Substitutions in an antibody Fv directed at a TonB C-terminal domain

The target, a TonB C-terminal domain-containing protein from Myxococcia (possibly just one domain of it), had the sequence: MTPPVLVAGPPLEYTQQALDREVEGVMVVECMVAVDGTVHACRVLKSLPFMDRTVVENLEHRRYKPATLGGKSLDVQYTFTIRLKIPR

The starting Fv was: VH: EVQLVESGGGVVQPGGSLRLSCAASGFKFSKRDMSWIRQAPGKGLEWVSGITRKGRKKYYRDSVKGRFTISRDNSRKTLYLQMNSLRAEDTAVYYCARFRYGDDDGDNGDYWGQGTTVTVSS VL: DIVMTQTPLSLPVTPGEPASISCRSNQDLENNNGEYELEWYLQKPGQSPRLLIYKASNLASGVPDRFSGSGAGTDFTLRISRVEAEDVGVYYCMQDYDSVETFGQGTKVDIK

The predicted pose of the binder on its target:
């Protein structure tokens, strides 16, 4: 079984509120990666202030090469670990 | 022109305390994260502590956690390092540094002070 | 902590010849935007360090183009295409992936 592989996506940007509060840490988000390579049905398992919606929207605009089993594409529930660090 | 000038180094006995200061000028201090890096005599660079530009997050290497406290006063454009329970292995030159922000196009590049020497000896 | 391992630790060089320094981390340095948070610094004798390379491959302002960086994941290289006498000093890699930052041990570059 091969995992989904990221093909394209927008940059992840901080909200102004998260910048002002200097939010840093790890988020965990679980989403479906479909056979067409789209990301949907996201659920935030570990949250950070002011960033949940922005991260979910970023993930939902990504495109993946879908997971395969025996050469056949399938939908998978995939866990994203997102480290947030304000650039220096 | 960017300037970082460290002060407060000196000779102390083990268990003693020192407070380092770093006076900043030539840039918007309140918009930049700051760090302390040290270098023991004849040894390599060792990151010690960092602080976010508003001071809400502070980070430390494990060997100094609980003993050192980083802080900043944005109105005075000054970075501080309070060092308590000093040990012989804390002997080093201590640099104040402003690391790169974004793409380095000259104005956003790194800058390091000249350092201040801390000697911990019996 | 992320551990940064440099090889070699000492690199005697002949001016005009190429040189390479390797830096390896114990975890992937790729950020959320596909960039590698790996920097190279040079500390010349008696001076404070200065940035050479950021995000693994970008040349810092004012750094000669005989310097280049490459690599991905956990394995990174600094290359000097033709070493000059002013290139002597100690080279450090540093990770900026984590908020607790770490340097490699340093590579001392010296003329043979």
């Amino acid at each position: 079984m091969t995992p989904p592989v990221l093909v394209a996506g927008p940059p992840l940007e901080y909200t102004q509120q998260a910048l002002d509060r200097e939010v840093e840490g790890v988020m965990v988000v679980e989403c479906m990666v479909a056979v067409d390579g789209t990301v949907h049905a996201c659920r935030v398992l570990k949250s950070l202030p002011f960033m949940d919606r922005t991260v979910v929207e970023n993930l939902e605009h990504r495109r993946y090469k879908p997971a395969t089993l025996g050469g056949k594409s399938l939908d998978v529930q995939y866990t994203f670990t997102i480290r947030l660090k304000i650039p220096r | 022109e960017v300037q970082l000038v460290e002060s407060g180094g000196g000779v102390v006995q083990p268990g003693g305390s020192l407070r380092l200061s770093c006076a900043a000028s030539g840039f918007k201090f309140s918009k930049r994260d700051m760090s302390w890096i040290r270098q023991a005599p004849g040894k390599g660079l060792e990151w010690v502590s960092g602080i976010t530009r508003k001071g809400r997050k502070k980070y430390y290497r494990d060997s100094v956690k609980g003993r050192f406290t980083i802080s900043r006063d944005n109105s005075r454009k000054t970075l501080y390092l309070q060092m308590n329970s000093l040990r012989a292995e804390d002997t080093a030159v201590y640099y104040c540094a402003r690391f790169r922000y974004g793409d380095d196009d000259g104005d956003n590049g790194d800058y390091w002070g000249q350092g201040t020497t801390v000697t911990v000896s019996s | 902590d992320i551990v940064m391992t440099q090889t070699p630790l000492s690199l005697p060089v002949t001016p005009g010849e190429p040189a390479s320094i390797s830096c390896r981390s114990n975890q992937d340095l790729e950020n959320n935007n596909g960039e590698y948070e790996l920097e190279w610094y040079l500390q010349k004798p008696g001076q404070s360090p200065r940035l050479l390379i950021y995000k693994a491959s970008n040349l810092a302002s004012g750094v000669p183009d005989r310097f280049s960086g490459s690599g991905a994941g956990t394995d990174f290289t600094l290359r000097i295409s033709r070493v000059e006498a002013e290139d002597v000093g100690v080279y450090y890699c540093m990770q900026d992936y984590d908020s607790v930052e770490t340097f490699g041990q340093g590579t001392k570059v010296d003329i043979k």

Binder residues carry the prefix H: or L: for the heavy or light chain, and target residues carry none. Numbering is sequential along each chain, not by an antibody scheme. The site comprised the loop at P10 to L12, helical L19 to R21, nearby E22 and E24, R62, and the strand and tail from T81 to R88. CDR-H2 faced the acidic patch around E22, CDR-L1 lay against P11 and L12, and CDR-H3 and CDR-L3 met the basic C-terminal end. Every structure, and every gain, loss or tie described here, was computed rather than measured.

In the first trial, the H:D33->T + H:D105->A mutant was predicted to bind more avidly than the starting design. H:D33 had placed its negative charge near E22, whereas the neutral threonine packed against R88. Position H:105 made no stable contact with either side chain. Relief of repulsion was a plausible reason, although the substitutions were not tested apart. Both were carried forward in the running best.

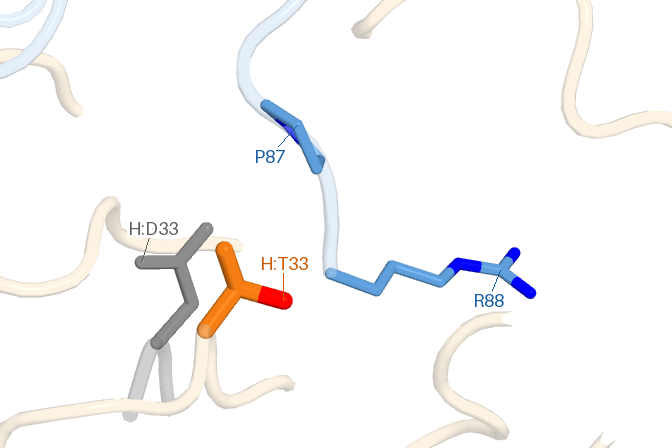
H:D33->T near target P87 and R88, with the old side chain gray, the new one orange and target residues blue. Throughout, dashed lines are the polar contacts of just the one model drawn; the text follows the consensus of the predictions, so the two can differ.

With H:T52->H + H:K57->L, the binder underperformed the running best in the prediction. H:T52 had hydrogen-bonded to E22 and packed against it, but the larger histidine bonded to E24 instead. The leucine touched both glutamates, while backbone-mediated bonds from H:G55 to E22 and H:R56 to D20 disappeared. The loop's fit around E22 had probably been disturbed.

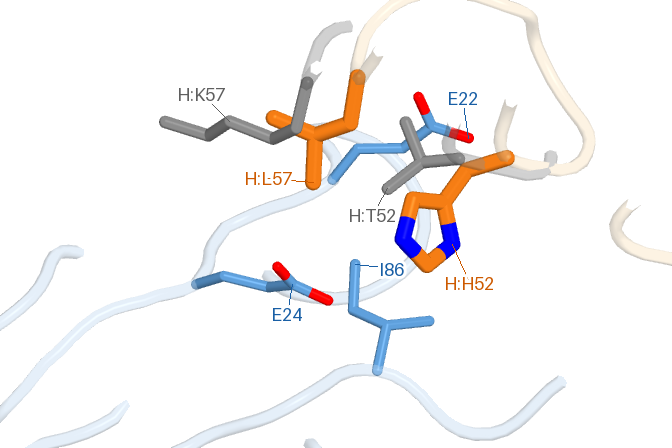
H:T52->H + H:K57->L with target E22, E24 and I86.

The H:R53->N + H:R56->P + L:D96->V variant was computed to bind less strongly than the running best. The short asparagine lost the arginine's hydrogen bonds to the backbone of P87 and R88. Proline, which has no backbone NH, gave up bonds to D20 and E22, and valine could not keep the salt bridges of L:D96 to K85 and R88. Any of these losses could have been responsible.

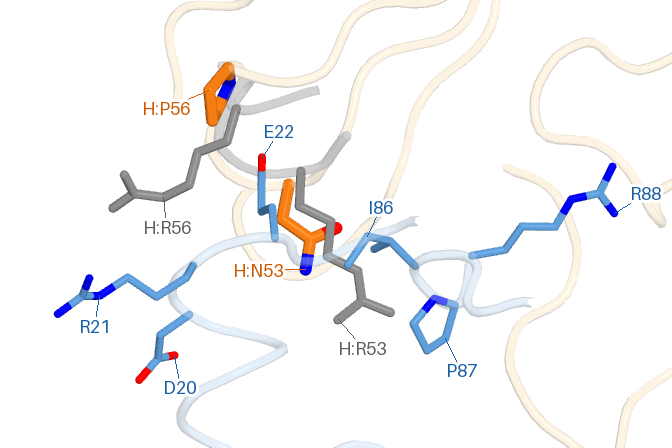
H:R56->P + H:R53->N with target D20, R21, E22, P87 and R88.

H:T52->P + H:G55->I likely made a looser binder than the running best, by the modelling. Proline still touched I86 but lacked the hydroxyl that had bonded to E22. Isoleucine only grazed E22, losing the glycine's backbone hydrogen bond. Both residues restrict backbone shape, which may have suited this turn poorly.

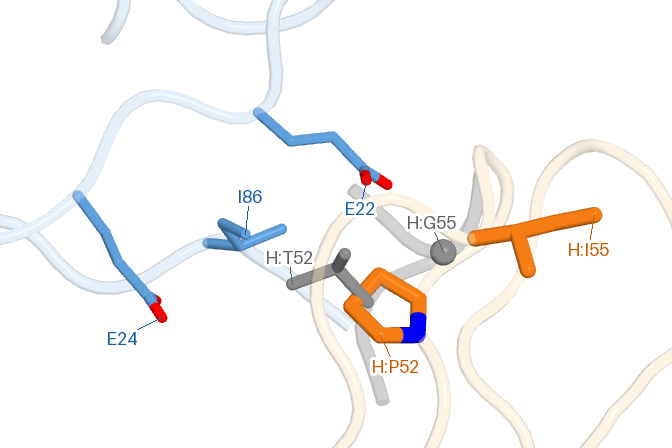
H:T52->P + H:G55->I with target E22, E24 and I86.

The H:R53->L mutant was expected to bind less avidly than the running best. Leucine kept the backbone bond to E22 and packed against I86, but could not donate hydrogen bonds to the P87 and R88 backbone. The salt bridge from L:E39 to R88 also vanished. This single change suggested that arginine helped hold the target's tail in place.

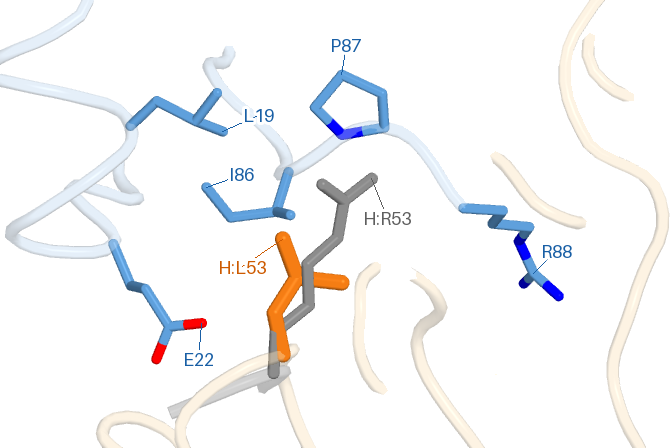
H:R53->L with target E22, I86, P87 and R88.

With L:N33->D, the binder was predicted to outperform the running best, and the substitution was kept. Aspartate, like asparagine, packed against P11 and hydrogen-bonded to the L12 backbone, so the local contacts did not explain the gain. A carboxylate may simply have been the better acceptor for a backbone NH.

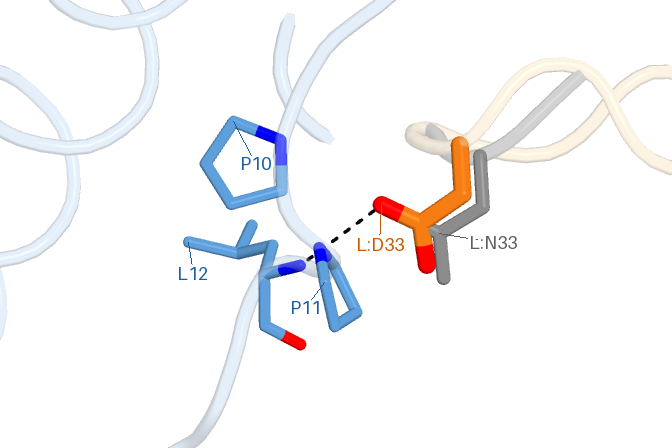
L:N33->D with target P10, P11 and L12.

Computed binding of the H:F99->I + H:R100->F + L:D33->F variant was far weaker than that of the running best. Both new heavy-chain residues packed against R88, and the like charge of H:R100 was gone, but H:Y101 lost its contact there. On the light chain, phenylalanine touched L12 without the hydrogen bond or the packing on P11. Losing that polar anchor probably contributed.

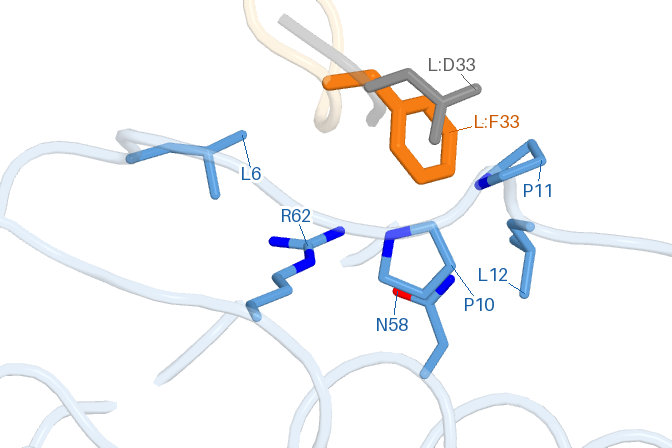
L:D33->F with target P10, P11, L12 and R62.

L:N32->W was modelled as neither tighter nor looser than the running best, and was not kept. Tryptophan extended the packing on L12 and I82 to L59, R62 and F80, and hydrogen-bonded to N58. However, the asparagine's bond to the R83 backbone was lost, as was the packing of H:T52 on I86. The gains and losses apparently cancelled.

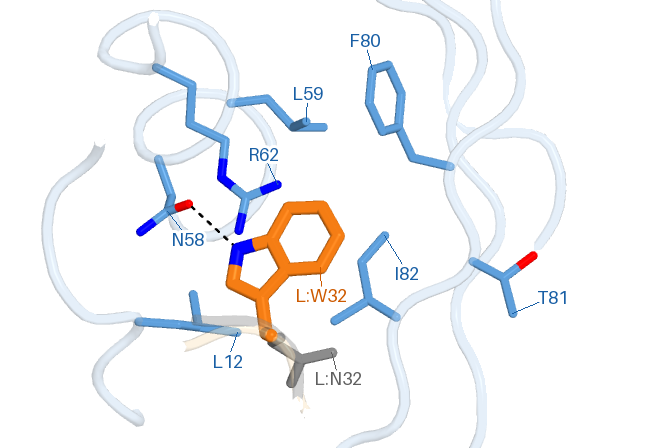
L:N32->W with target L12, N58, L59, R62, F80 and I82.

The H:D103->K mutant was expected to bind much as the running best did. Neither side chain touched the target consistently, which fitted the indifference to charge reversal. New packing of H:K54 on D20 and H:Y101 on P87 brought no evident benefit, and the aspartate stayed.

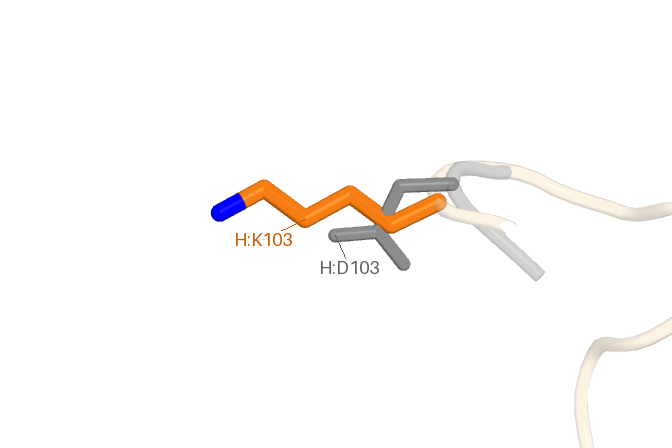
H:D103->K, with no target residue close enough to be drawn.

With L:D33->V, the binder underperformed the running best in the calculation. Valine merely brushed L6, P10, L12 and R62, losing both the packing on P11 and the bond to the L12 backbone. Together with the phenylalanine result, this suggested that the position needed a hydrogen-bonding side chain.

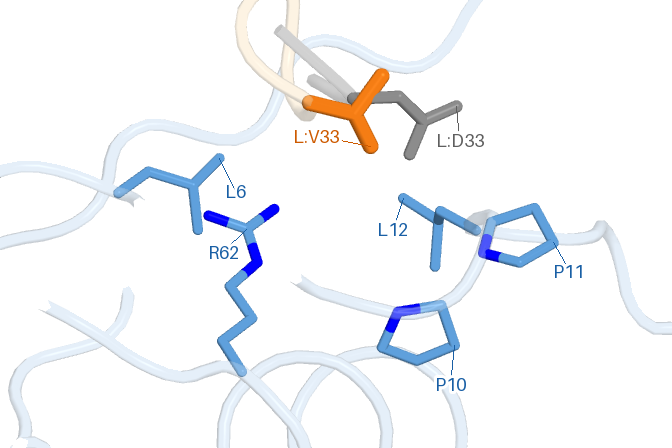
L:D33->V with target L6, P10, P11, L12 and R62.

The H:R53->K + H:R100->M + H:Y101->I variant was predicted to bind less strongly than the running best. Lysine kept the bond to the P87 backbone but only packed against R88. Methionine gained a backbone bond to R88, and isoleucine packed there as tyrosine had. The L:E39 salt bridge to R88 was lost again, hinting that positive charge alone could not replace H:R53, though the other changes may have mattered.

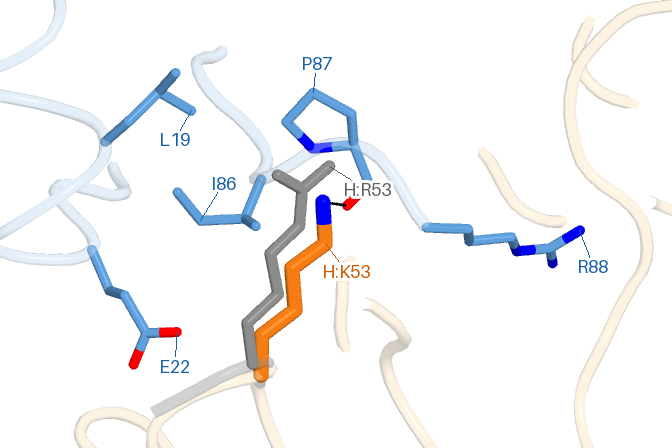
H:R53->K with target E22, I86, P87 and R88.

H:R56->L + H:D103->K + H:D104->R likely gave a tighter binder than the running best, according to the model, and all three were carried forward. Leucine preserved the packing on R21 and E22 and the backbone bond to E22, without bringing a positive charge near R21. H:K54 took over the arginine's bond to the D20 backbone. H:K103 now bonded to the L12 backbone and packed against P87, and H:R100 gained a backbone bond to R88, while H:R104 made no lasting contact. Since H:D103->K alone had been neutral, the gain seemed to require one or both of its partners.

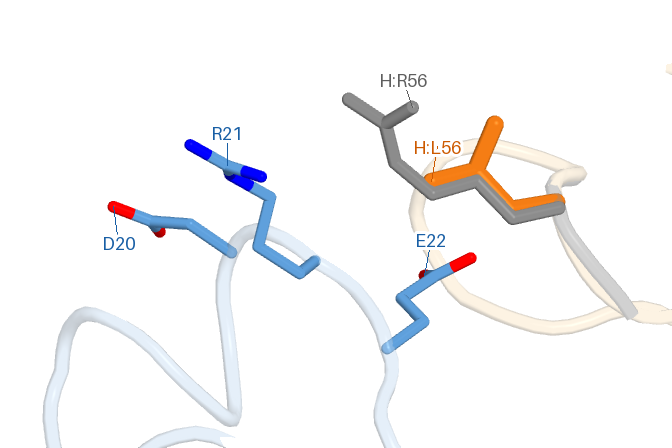
H:R56->L with target D20, R21 and E22.

The H:T52->S + H:F99->H + H:R100->K mutant was expected to bind less avidly than the running best. Serine kept the hydrogen bond to E22 but, lacking threonine's methyl group, no longer packed against E22 or I86. Histidine added a bond to R88, yet H:K100 scarcely reached that residue and H:K103 lost its hold on L12 and P87. Both heavy-chain loops appeared to fit less closely.

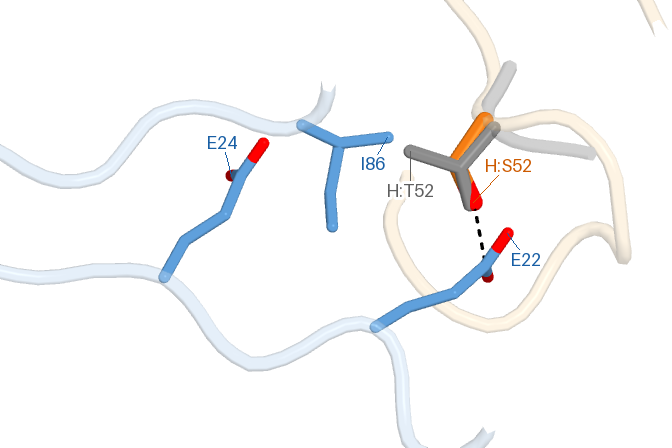
H:T52->S with target E22, E24 and I86.

With H:L56->I + H:Y59->P + L:N32->R, the binder fell far short of the running best in the prediction. Isoleucine lost the packing on R21, and proline removed the tyrosine's hydrogen bond to E24. Arginine bonded to the backbone of L12 instead of R83, and H:K54 lost its bond to D20. Proline may have distorted the strand supporting CDR-H2, but its effect was not isolated.

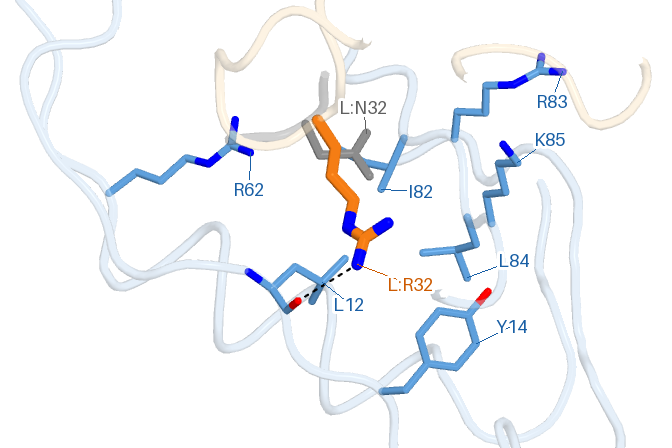
L:N32->R with target L12, R62, I82, R83 and L84.

The H:T52->S + H:K57->R + L:D33->N variant was computed to bind less strongly than the running best. Serine again shed the packing on E22 and I86. Arginine bonded to the E22 backbone and touched E24 and I86, while H:R53 shifted its bond from P87 to R88. Asparagine kept the aspartate's contacts but reversed an earlier gain, which probably accounted for part of the decline.

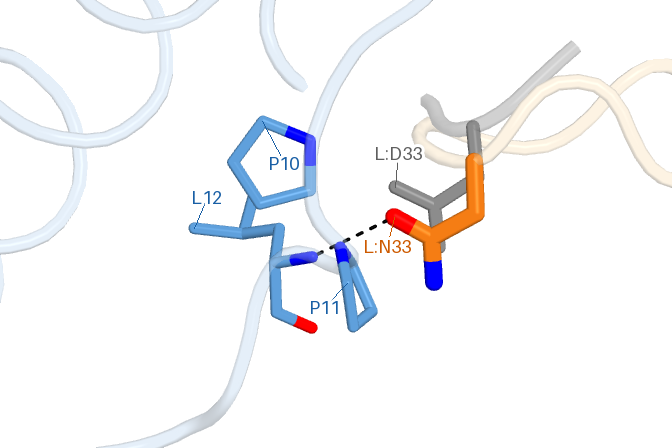
L:D33->N with target P10, P11 and L12.

The best design overall therefore carried H:D33->T + H:R56->L + H:D103->K + H:D104->R + H:D105->A + L:N33->D. It was predicted to bind far better than the start, with a confidently modelled interface.

Its sequence was: VH: EVQLVESGGGVVQPGGSLRLSCAASGFKFSKRTMSWIRQAPGKGLEWVSGITRKGLKKYYRDSVKGRFTISRDNSRKTLYLQMNSLRAEDTAVYYCARFRYGKRAGDNGDYWGQGTTVTVSS VL: DIVMTQTPLSLPVTPGEPASISCRSNQDLENNDGEYELEWYLQKPGQSPRLLIYKASNLASGVPDRFSGSGAGTDFTLRISRVEAEDVGVYYCMQDYDSVETFGQGTKVDIK

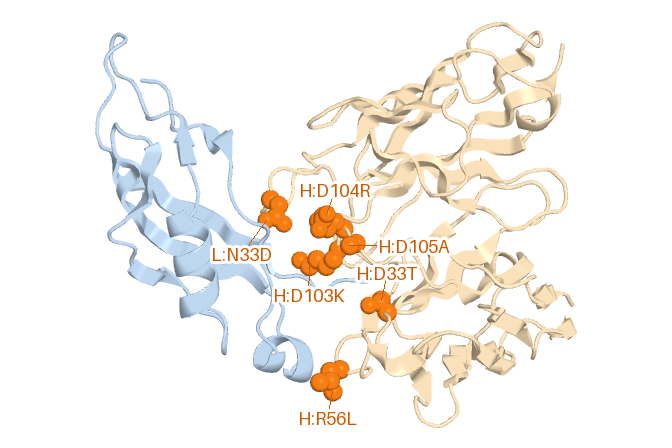
The final complex, with the target pale blue, the binder pale orange and side chains differing from the start as orange spheres.

The predictions favored a binder that held the target in three places. Around E22 and E24, they favored a small residue with both hydroxyl and methyl at H:52, leucine packing at H:56 and a hydrogen-bonding tyrosine at H:59, with neutral threonine at H:33, though these preferences came from combined substitutions. At the basic tail, the best design used arginine at H:53 to bond to the backbone, aromatics at H:99 and H:101 to pack against R88, and carboxylates at L:39 and L:96 for salt bridges. At P11 and L12, aspartate was preferred at L:33, with H:K103 also reaching the backbone, while extra bulk at L:32 gained nothing. The clearest things to avoid were hydrophobic replacements at H:53 and L:33. Prolines in and beside CDR-H2 also appeared only in designs predicted to bind more weakly.